# Mutating a minibinder against acylphosphatase

The target is acylphosphatase from Myxococcia.

Target sequence: MRRIHAIVSGRVQGVSYRASTASEARRLGVTGWVRNLPDGRVELEAEGPDDQIAALVTWCHAGPPSAQVSGVAIEEREVTGKDTAFSVTR

Starting binder sequence: DEEELDDEEIERLLEEALRMMAKMEKFVSQLEQQPKKNKKLKLIELRAIKKYLKEYYLEARSEIRNKAYRRRISRRYRRIKRRIDREIRKLQ

All structures and binding outcomes here are computed predictions, not laboratory measurements.

Round 1. Ile44Asn puts a polar amide on the binder's second helix, where isoleucine rests against target Asp50. The predicted interface is far worse than that of the starting design, which remains the incumbent, or best design so far. No reliable binding arrangement emerges. Although Asp50 is charged, the contact probably depends on nonpolar packing, which asparagine supplies poorly.

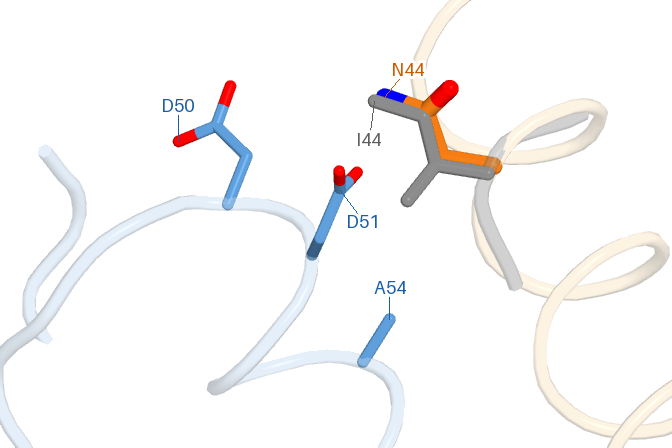
Ile44Asn beside target Asp50, Asp51 and Ala54, with the old side chain gray, the new one orange and target residues blue. In every panel, a dashed line is a polar contact in that particular model; only those that persist from model to model count as bonds in the text.

Round 2. Glu45Tyr replaces a second-helix glutamate that touches target Ala54 and Val57 and hydrogen-bonds to Thr58. The variant shows reduced predicted binding and is dropped. Tyrosine keeps the packing but hydrogen-bonds to target Arg2 instead, while binder Met24 gains contact with target Thr58. These gains apparently do not make up for what glutamate provides.

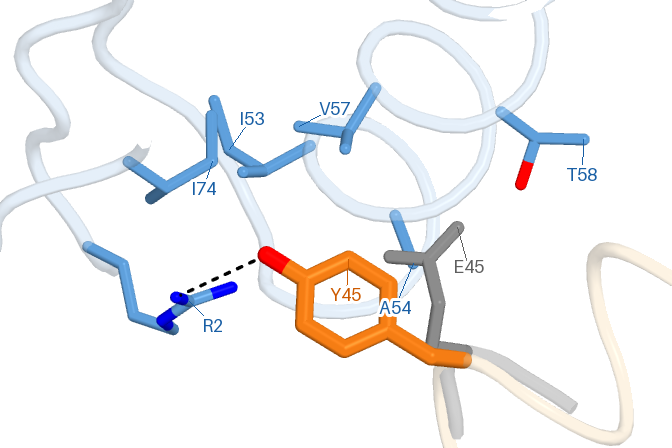
Glu45Tyr with target residues including Arg2, Ala54, Val57 and Thr58.

Round 3. Lys23Arg, Leu41Ala, Ile44His and Glu45Arg come together. On the binder's first helix, Lys23 hydrogen-bonds to the backbone of target Ala62 and Ala67; on its second, Leu41, Ile44 and Glu45 meet target Arg2, Asp50 and Thr58, respectively. Set against the incumbent, this is predicted to be a much weaker binder. It cannot be placed with confidence. Losing Ile44 may be enough, given round 1, but no mutation is isolated.

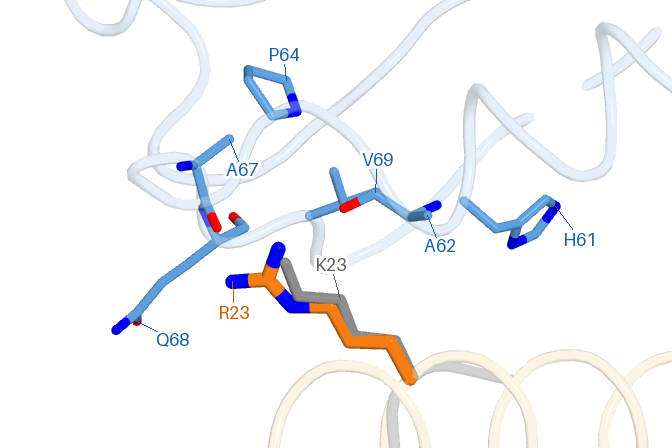
Lys23Arg near target His61, Ala62, Pro64 and Ala67.

Round 4. Lys23Arg and Glu45Lys alter the same two hydrogen-bonding residues, while Ala48Asp and Tyr52Lys change the second helix where Ala48 faces target Ala54 and Tyr52 covers target Thr58 and Ala62. The computed interface falls far below the incumbent's. The binder finds no convincing position, plausibly because charged groups are costly to bury against small, uncharged target residues.

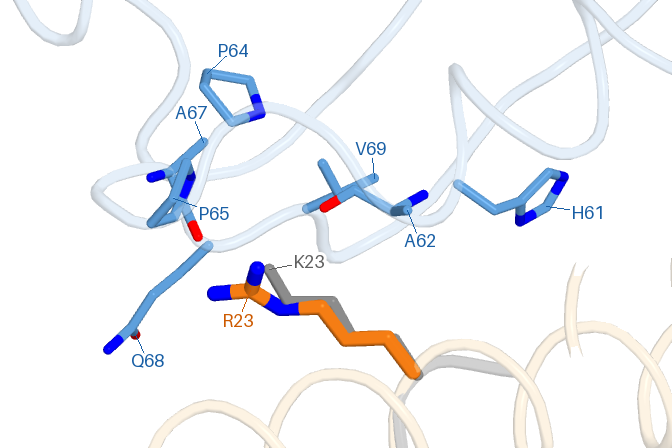
Lys23Arg with target Ala62, Pro64, Pro65 and Ala67 among its neighbors.

Round 5. Met20Gln changes a first-helix contact with target Ala62. With it, Leu41Ala shortens the side chain meeting target Arg2, and Glu45Asp and Ile49Val shorten two that meet target Thr58. The variant shows sharply reduced binding in the prediction and is discarded. Its placement is uncertain. Trimming several side chains may leave gaps at the interface, though their separate effects are unknown.

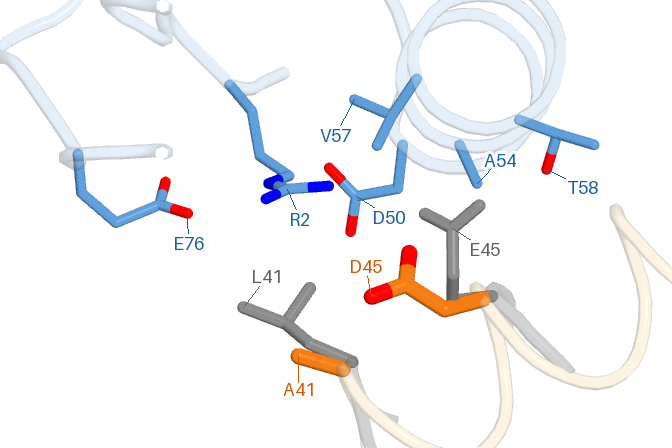
Glu45Asp and Leu41Ala near target Arg2, Asp50, Ala54 and Thr58.

Round 6. Ser62Arg replaces a second-helix serine that makes no consistent contact with the target. Compared with the incumbent, the variant is a stronger predicted binder, and Ser62Arg is carried forward. Arginine makes no consistent contact either, and binder Ile49 loosens against target Thr58, so the contacts do not explain the gain. Arginine favors helices more than serine does and might steady the binder's fold.

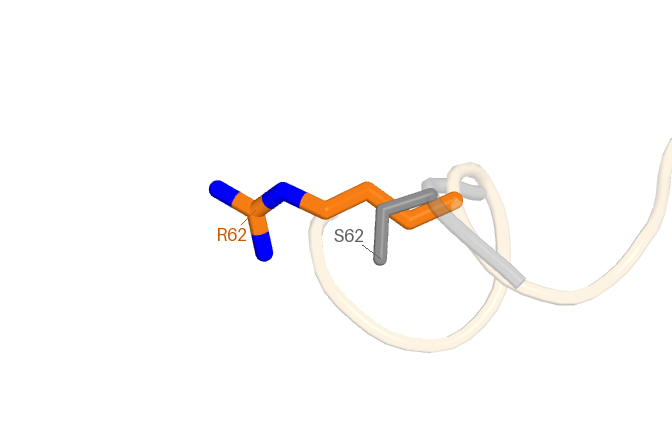
Ser62Arg on the binder, with no target residue close enough to draw.

Round 7. Glu16Lys, Phe27Asp and Gln30Phe on the first helix accompany Ile44Leu. In the incumbent, Glu16 has no regular partner, Phe27 lies against target Val57 and His61, Gln30 grazes that histidine, and Ile44 meets target Asp50 and Asp51. The modelled interface is much poorer than the incumbent's. No dependable complex forms in the prediction. Replacing a packed aromatic ring with a small acid is a likely contributor, but is not tested alone.

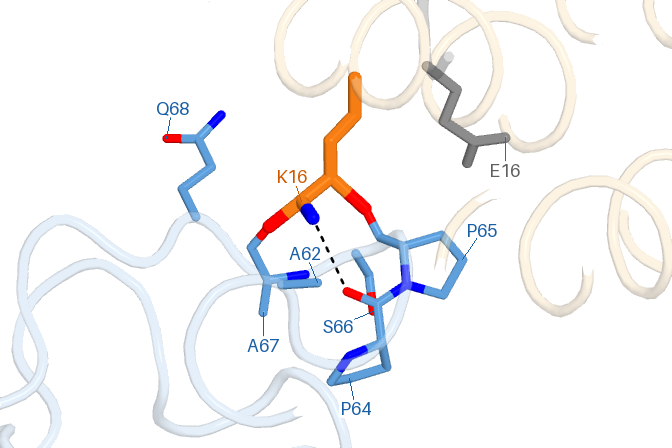
Glu16Lys near target Ala62, Pro64, Pro65 and Ser66.

Round 8. Glu16Asp, at a position without a steady partner, joins Ile44Val, Ala48Leu and Ile49Glu. Binder Ile44 touches target Asp50 and Asp51, Ala48 sits against target Ala54, and Ile49 brushes target Thr58. The variant shows greatly reduced predicted binding. Its contacts cannot be assigned reliably; crowding at binder position 48, lost bulk at 44 and new charge at 49 could each matter.

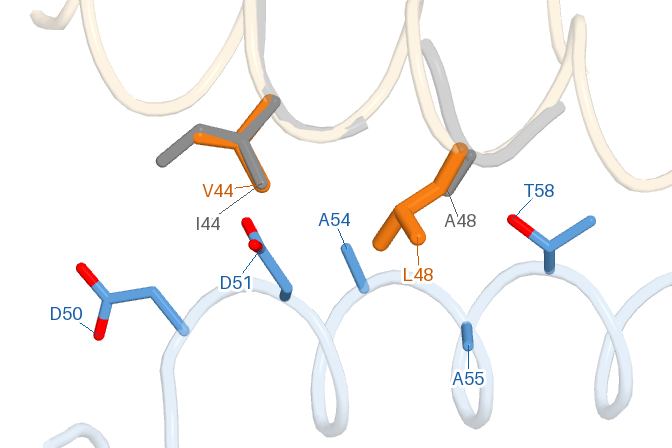
Ile44Val and Ala48Leu with target Asp50, Asp51, Ala54, Ala55 and Thr58.

Round 9. Ile44Arg places a positive charge where isoleucine contacts the target's acidic Asp50 and Asp51. Next to the incumbent, the variant is expected to bind far more weakly. No trustworthy arrangement appears, despite the apparent opportunity for a salt bridge. Together with Ile44Asn, this suggests that the position needs compact nonpolar bulk more than a polar or oppositely charged partner.

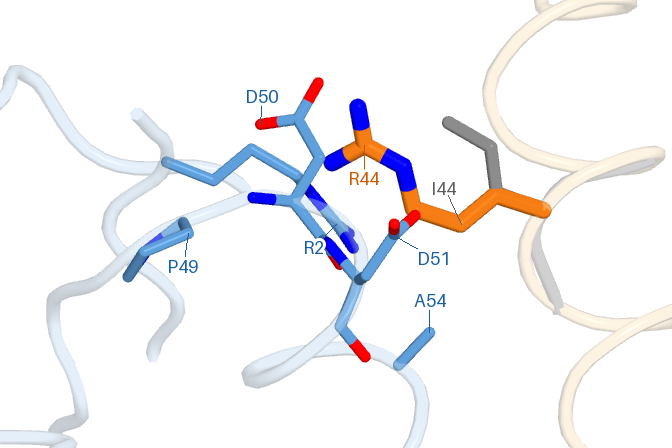
Ile44Arg beside target Arg2, Pro49, Asp50, Asp51 and Ala54.

Round 10. Ala48Val adds two methyl groups to the residue facing target Ala54. The predicted interface is far worse than the incumbent's, so alanine stays. Valine still touches target Ala54 and also reaches Ala55, and binder Phe27 picks up target Thr58. Extra contacts need not mean a better fit: the branched side chain may hinder the close approach of the helices, and valine is also a poorer helix former.

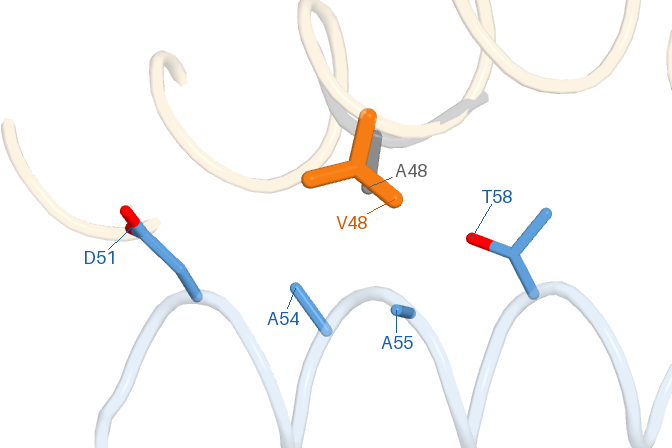
Ala48Val with target Asp51, Ala54, Ala55 and Thr58.

Round 11. Met24Leu and Glu45Gln come with Lys37Asp and Arg65Lys, two loop mutations at sites lacking steady target contact. The incumbent's Met24 spans target Thr58, His61 and Ala62, while its Glu45 meets target Ala54, Val57 and Thr58. Predicted binding is essentially unchanged, and the incumbent stays. Leucine only skims target Thr58 and Ala62; glutamine keeps glutamate's contacts and adds a hydrogen bond to the backbone of target Ala54. Binder Glu16, Phe27 and Leu41 gain target Pro65, Thr58 and Asp50, respectively, while binder Tyr52 loses target Ala62. Gains and losses may cancel.

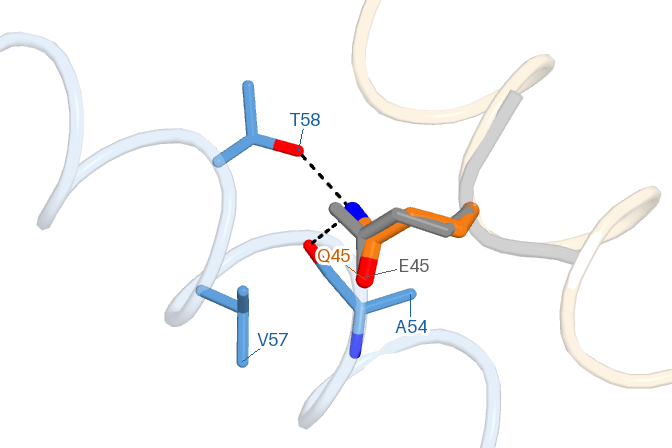
Glu45Gln beside target Ala54, Val57 and Thr58.

Round 12. Glu45Gln alone swaps acid for amide at the position that touches target Ala54 and Val57 and hydrogen-bonds to Thr58. Set against the incumbent, it is a weaker predicted binder and is not kept. Those contacts persist, and the amide, a hydrogen-bond donor, again reaches the backbone of target Ala54. The contacts do not account for the decline; losing the negative charge may carry a cost in this sequence.

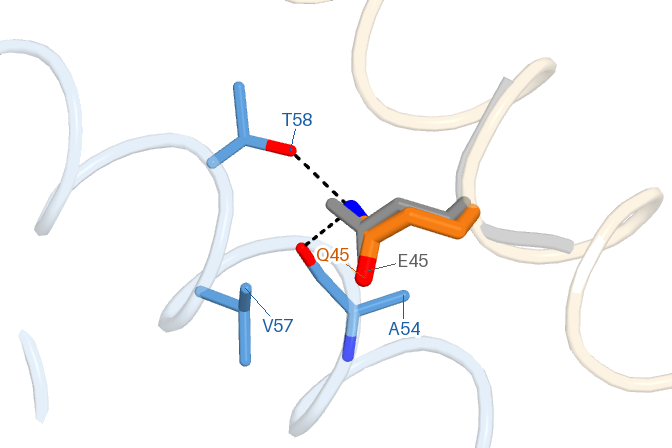
Glu45Gln with target Ala54, Val57 and Thr58.

Round 13. Met24Leu, Phe27Lys, Leu41Ile and Glu45Met alter both contacting helices. Binder Met24 and Phe27 share target His61, Leu41 leans on target Arg2, and Glu45 hydrogen-bonds to target Thr58. The computed interface is much worse than the incumbent's, with no well-defined placement. Since Met24Leu is tolerated in round 11's combination, suspicion falls more on losing the aromatic ring or the hydrogen bond, though neither is isolated.

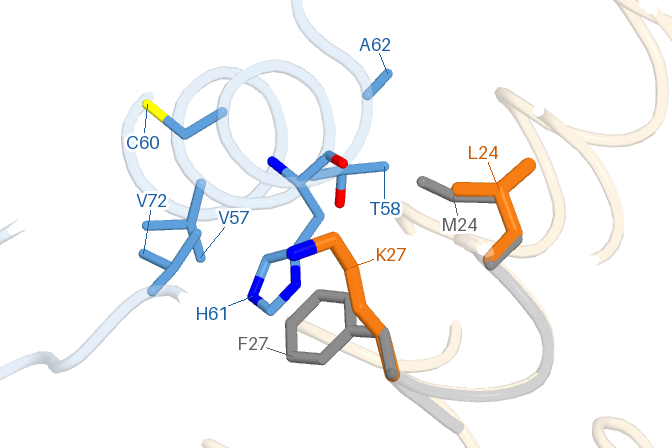
Phe27Lys and Met24Leu near target Val57, Thr58, His61 and Ala62.

Round 14. Met24Phe, Phe27Tyr and Gln30Pro change first-helix residues gathered around target His61, and Glu45Arg changes the hydrogen-bond partner of target Thr58. The variant shows a large loss of predicted binding. How it would sit on the target is unclear. Proline lacks the backbone hydrogen that a helix uses and may distort this one, while the three larger side chains could crowd the interface.

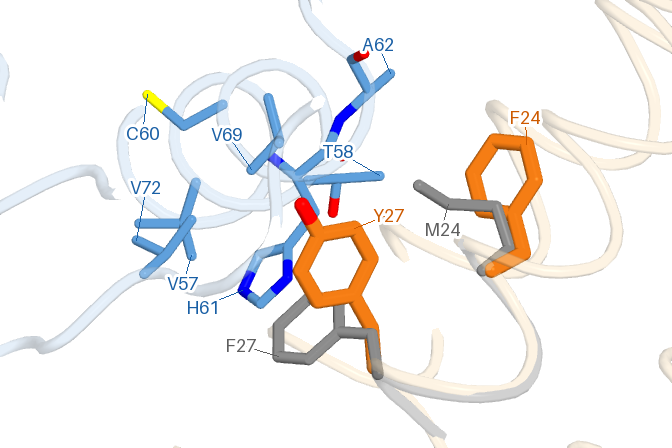
Phe27Tyr and Met24Phe near target Val57, Thr58, His61 and Ala62.

Round 15. Glu16Asp, Leu43Ile, Glu45Gln and Ile49Val are combined. Binder Glu16 and Leu43 have no regular target partners, Glu45 meets target Ala54, Val57 and Thr58, and Ile49 lightly touches that threonine. Compared with the incumbent, the variant is predicted to bind more strongly, and all four mutations are carried forward with Ser62Arg. Binder Asp16 and Ile43 still lack steady contacts, Val49 remains marginal, Gln45 adds its hydrogen bond to the backbone of target Ala54, and Leu41 gains target Asp50. Because Glu45Gln alone is unfavorable, the benefit seems to depend on its companions, perhaps through subtle changes in helix packing.

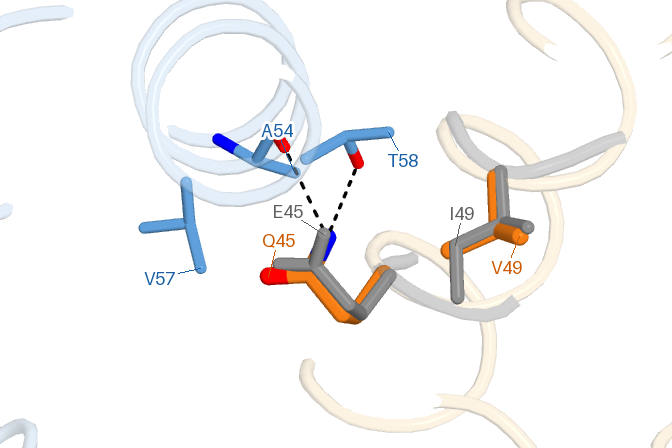
Glu45Gln and Ile49Val with target Ala54, Val57 and Thr58.

Round 16. Lys23Arg and Ile44Arg accompany Glu63Ala and Arg72Gln, at second- and third-helix sites without consistent target contact. The incumbent's Lys23 hydrogen-bonds to the backbone of target Ala62, and its Ile44 rests on target Asp50 and Asp51. The predicted interface is far poorer than the incumbent's. The binder shifts: its Arg23 merely grazes target Pro38, its Arg44 finds no steady partner, and its Leu41 leaves target Asp50. Round 9 makes Ile44Arg a likely contributor.

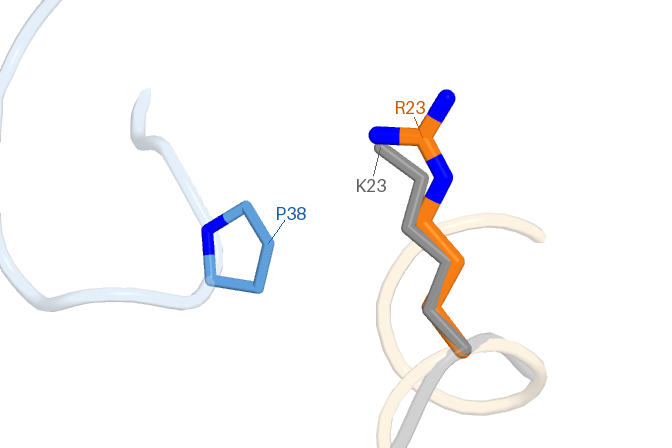
Lys23Arg with target Pro38.

Round 17. Met24Ser puts a small hydroxyl side chain where methionine stretches from the first helix across target Thr58, His61 and Ala62. The variant shows greatly reduced predicted binding and is set aside. No credible bound arrangement remains. Serine is probably too short and polar to cover this patch, whereas the leucine tolerated in round 11's combination retains nonpolar bulk.

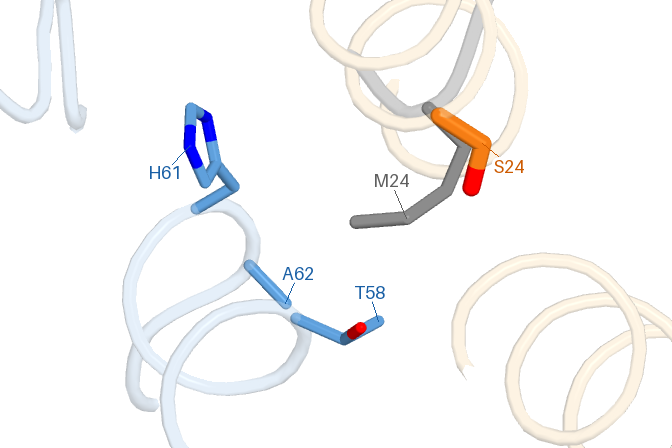
Met24Ser beside target Thr58, His61 and Ala62.

The best design overall comes from round 15. It carries Glu16Asp, Leu43Ile, Glu45Gln, Ile49Val and Ser62Arg, has a confidently modelled interface, and is predicted to bind better than the starting design.

Final binder sequence: DEEELDDEEIERLLEDALRMMAKMEKFVSQLEQQPKKNKKLKIIQLRAVKKYLKEYYLEARREIRNKAYRRRISRRYRRIKRRIDREIRKLQ

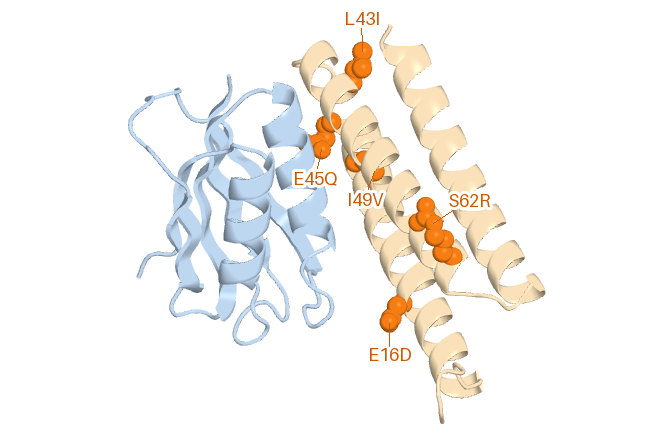
The whole final complex, with the target pale blue, the binder pale orange and side chains that differ from the start as orange spheres.

For this target, the predictions favor two binder helices laid against the target's helical surface from Asp50 to Ala62. On the first helix, they favor nonpolar bulk at position 24, where methionine covers target Thr58, His61 and Ala62. Binder Phe27 adds an aromatic face against target Val57 and His61, Met20 touches target Ala62, and Lys23 and Lys26 hydrogen-bond to the target backbone at Ala62 and Ser70, respectively. None of these four is mutated alone, so their individual importance is less certain.

On the second helix, the predictions favor isoleucine at 44, even beside two target aspartates, and a small alanine at 48 opposite target Ala54. Position 45 suits a medium-length polar side chain that hydrogen-bonds to target Thr58: glutamate, or glutamine with its round 15 companions. Binder Leu41, against target Arg2 and Asp50, and Tyr52, over target Thr58 and Ala62, complete this face.

The changes to avoid, by these predictions, are asparagine or arginine at binder position 44, added bulk at 48, tyrosine at 45 and serine at 24. Both predicted gains preserve the main nonpolar contacts and include mutations at positions that hardly meet the target, which makes such positions worth exploring.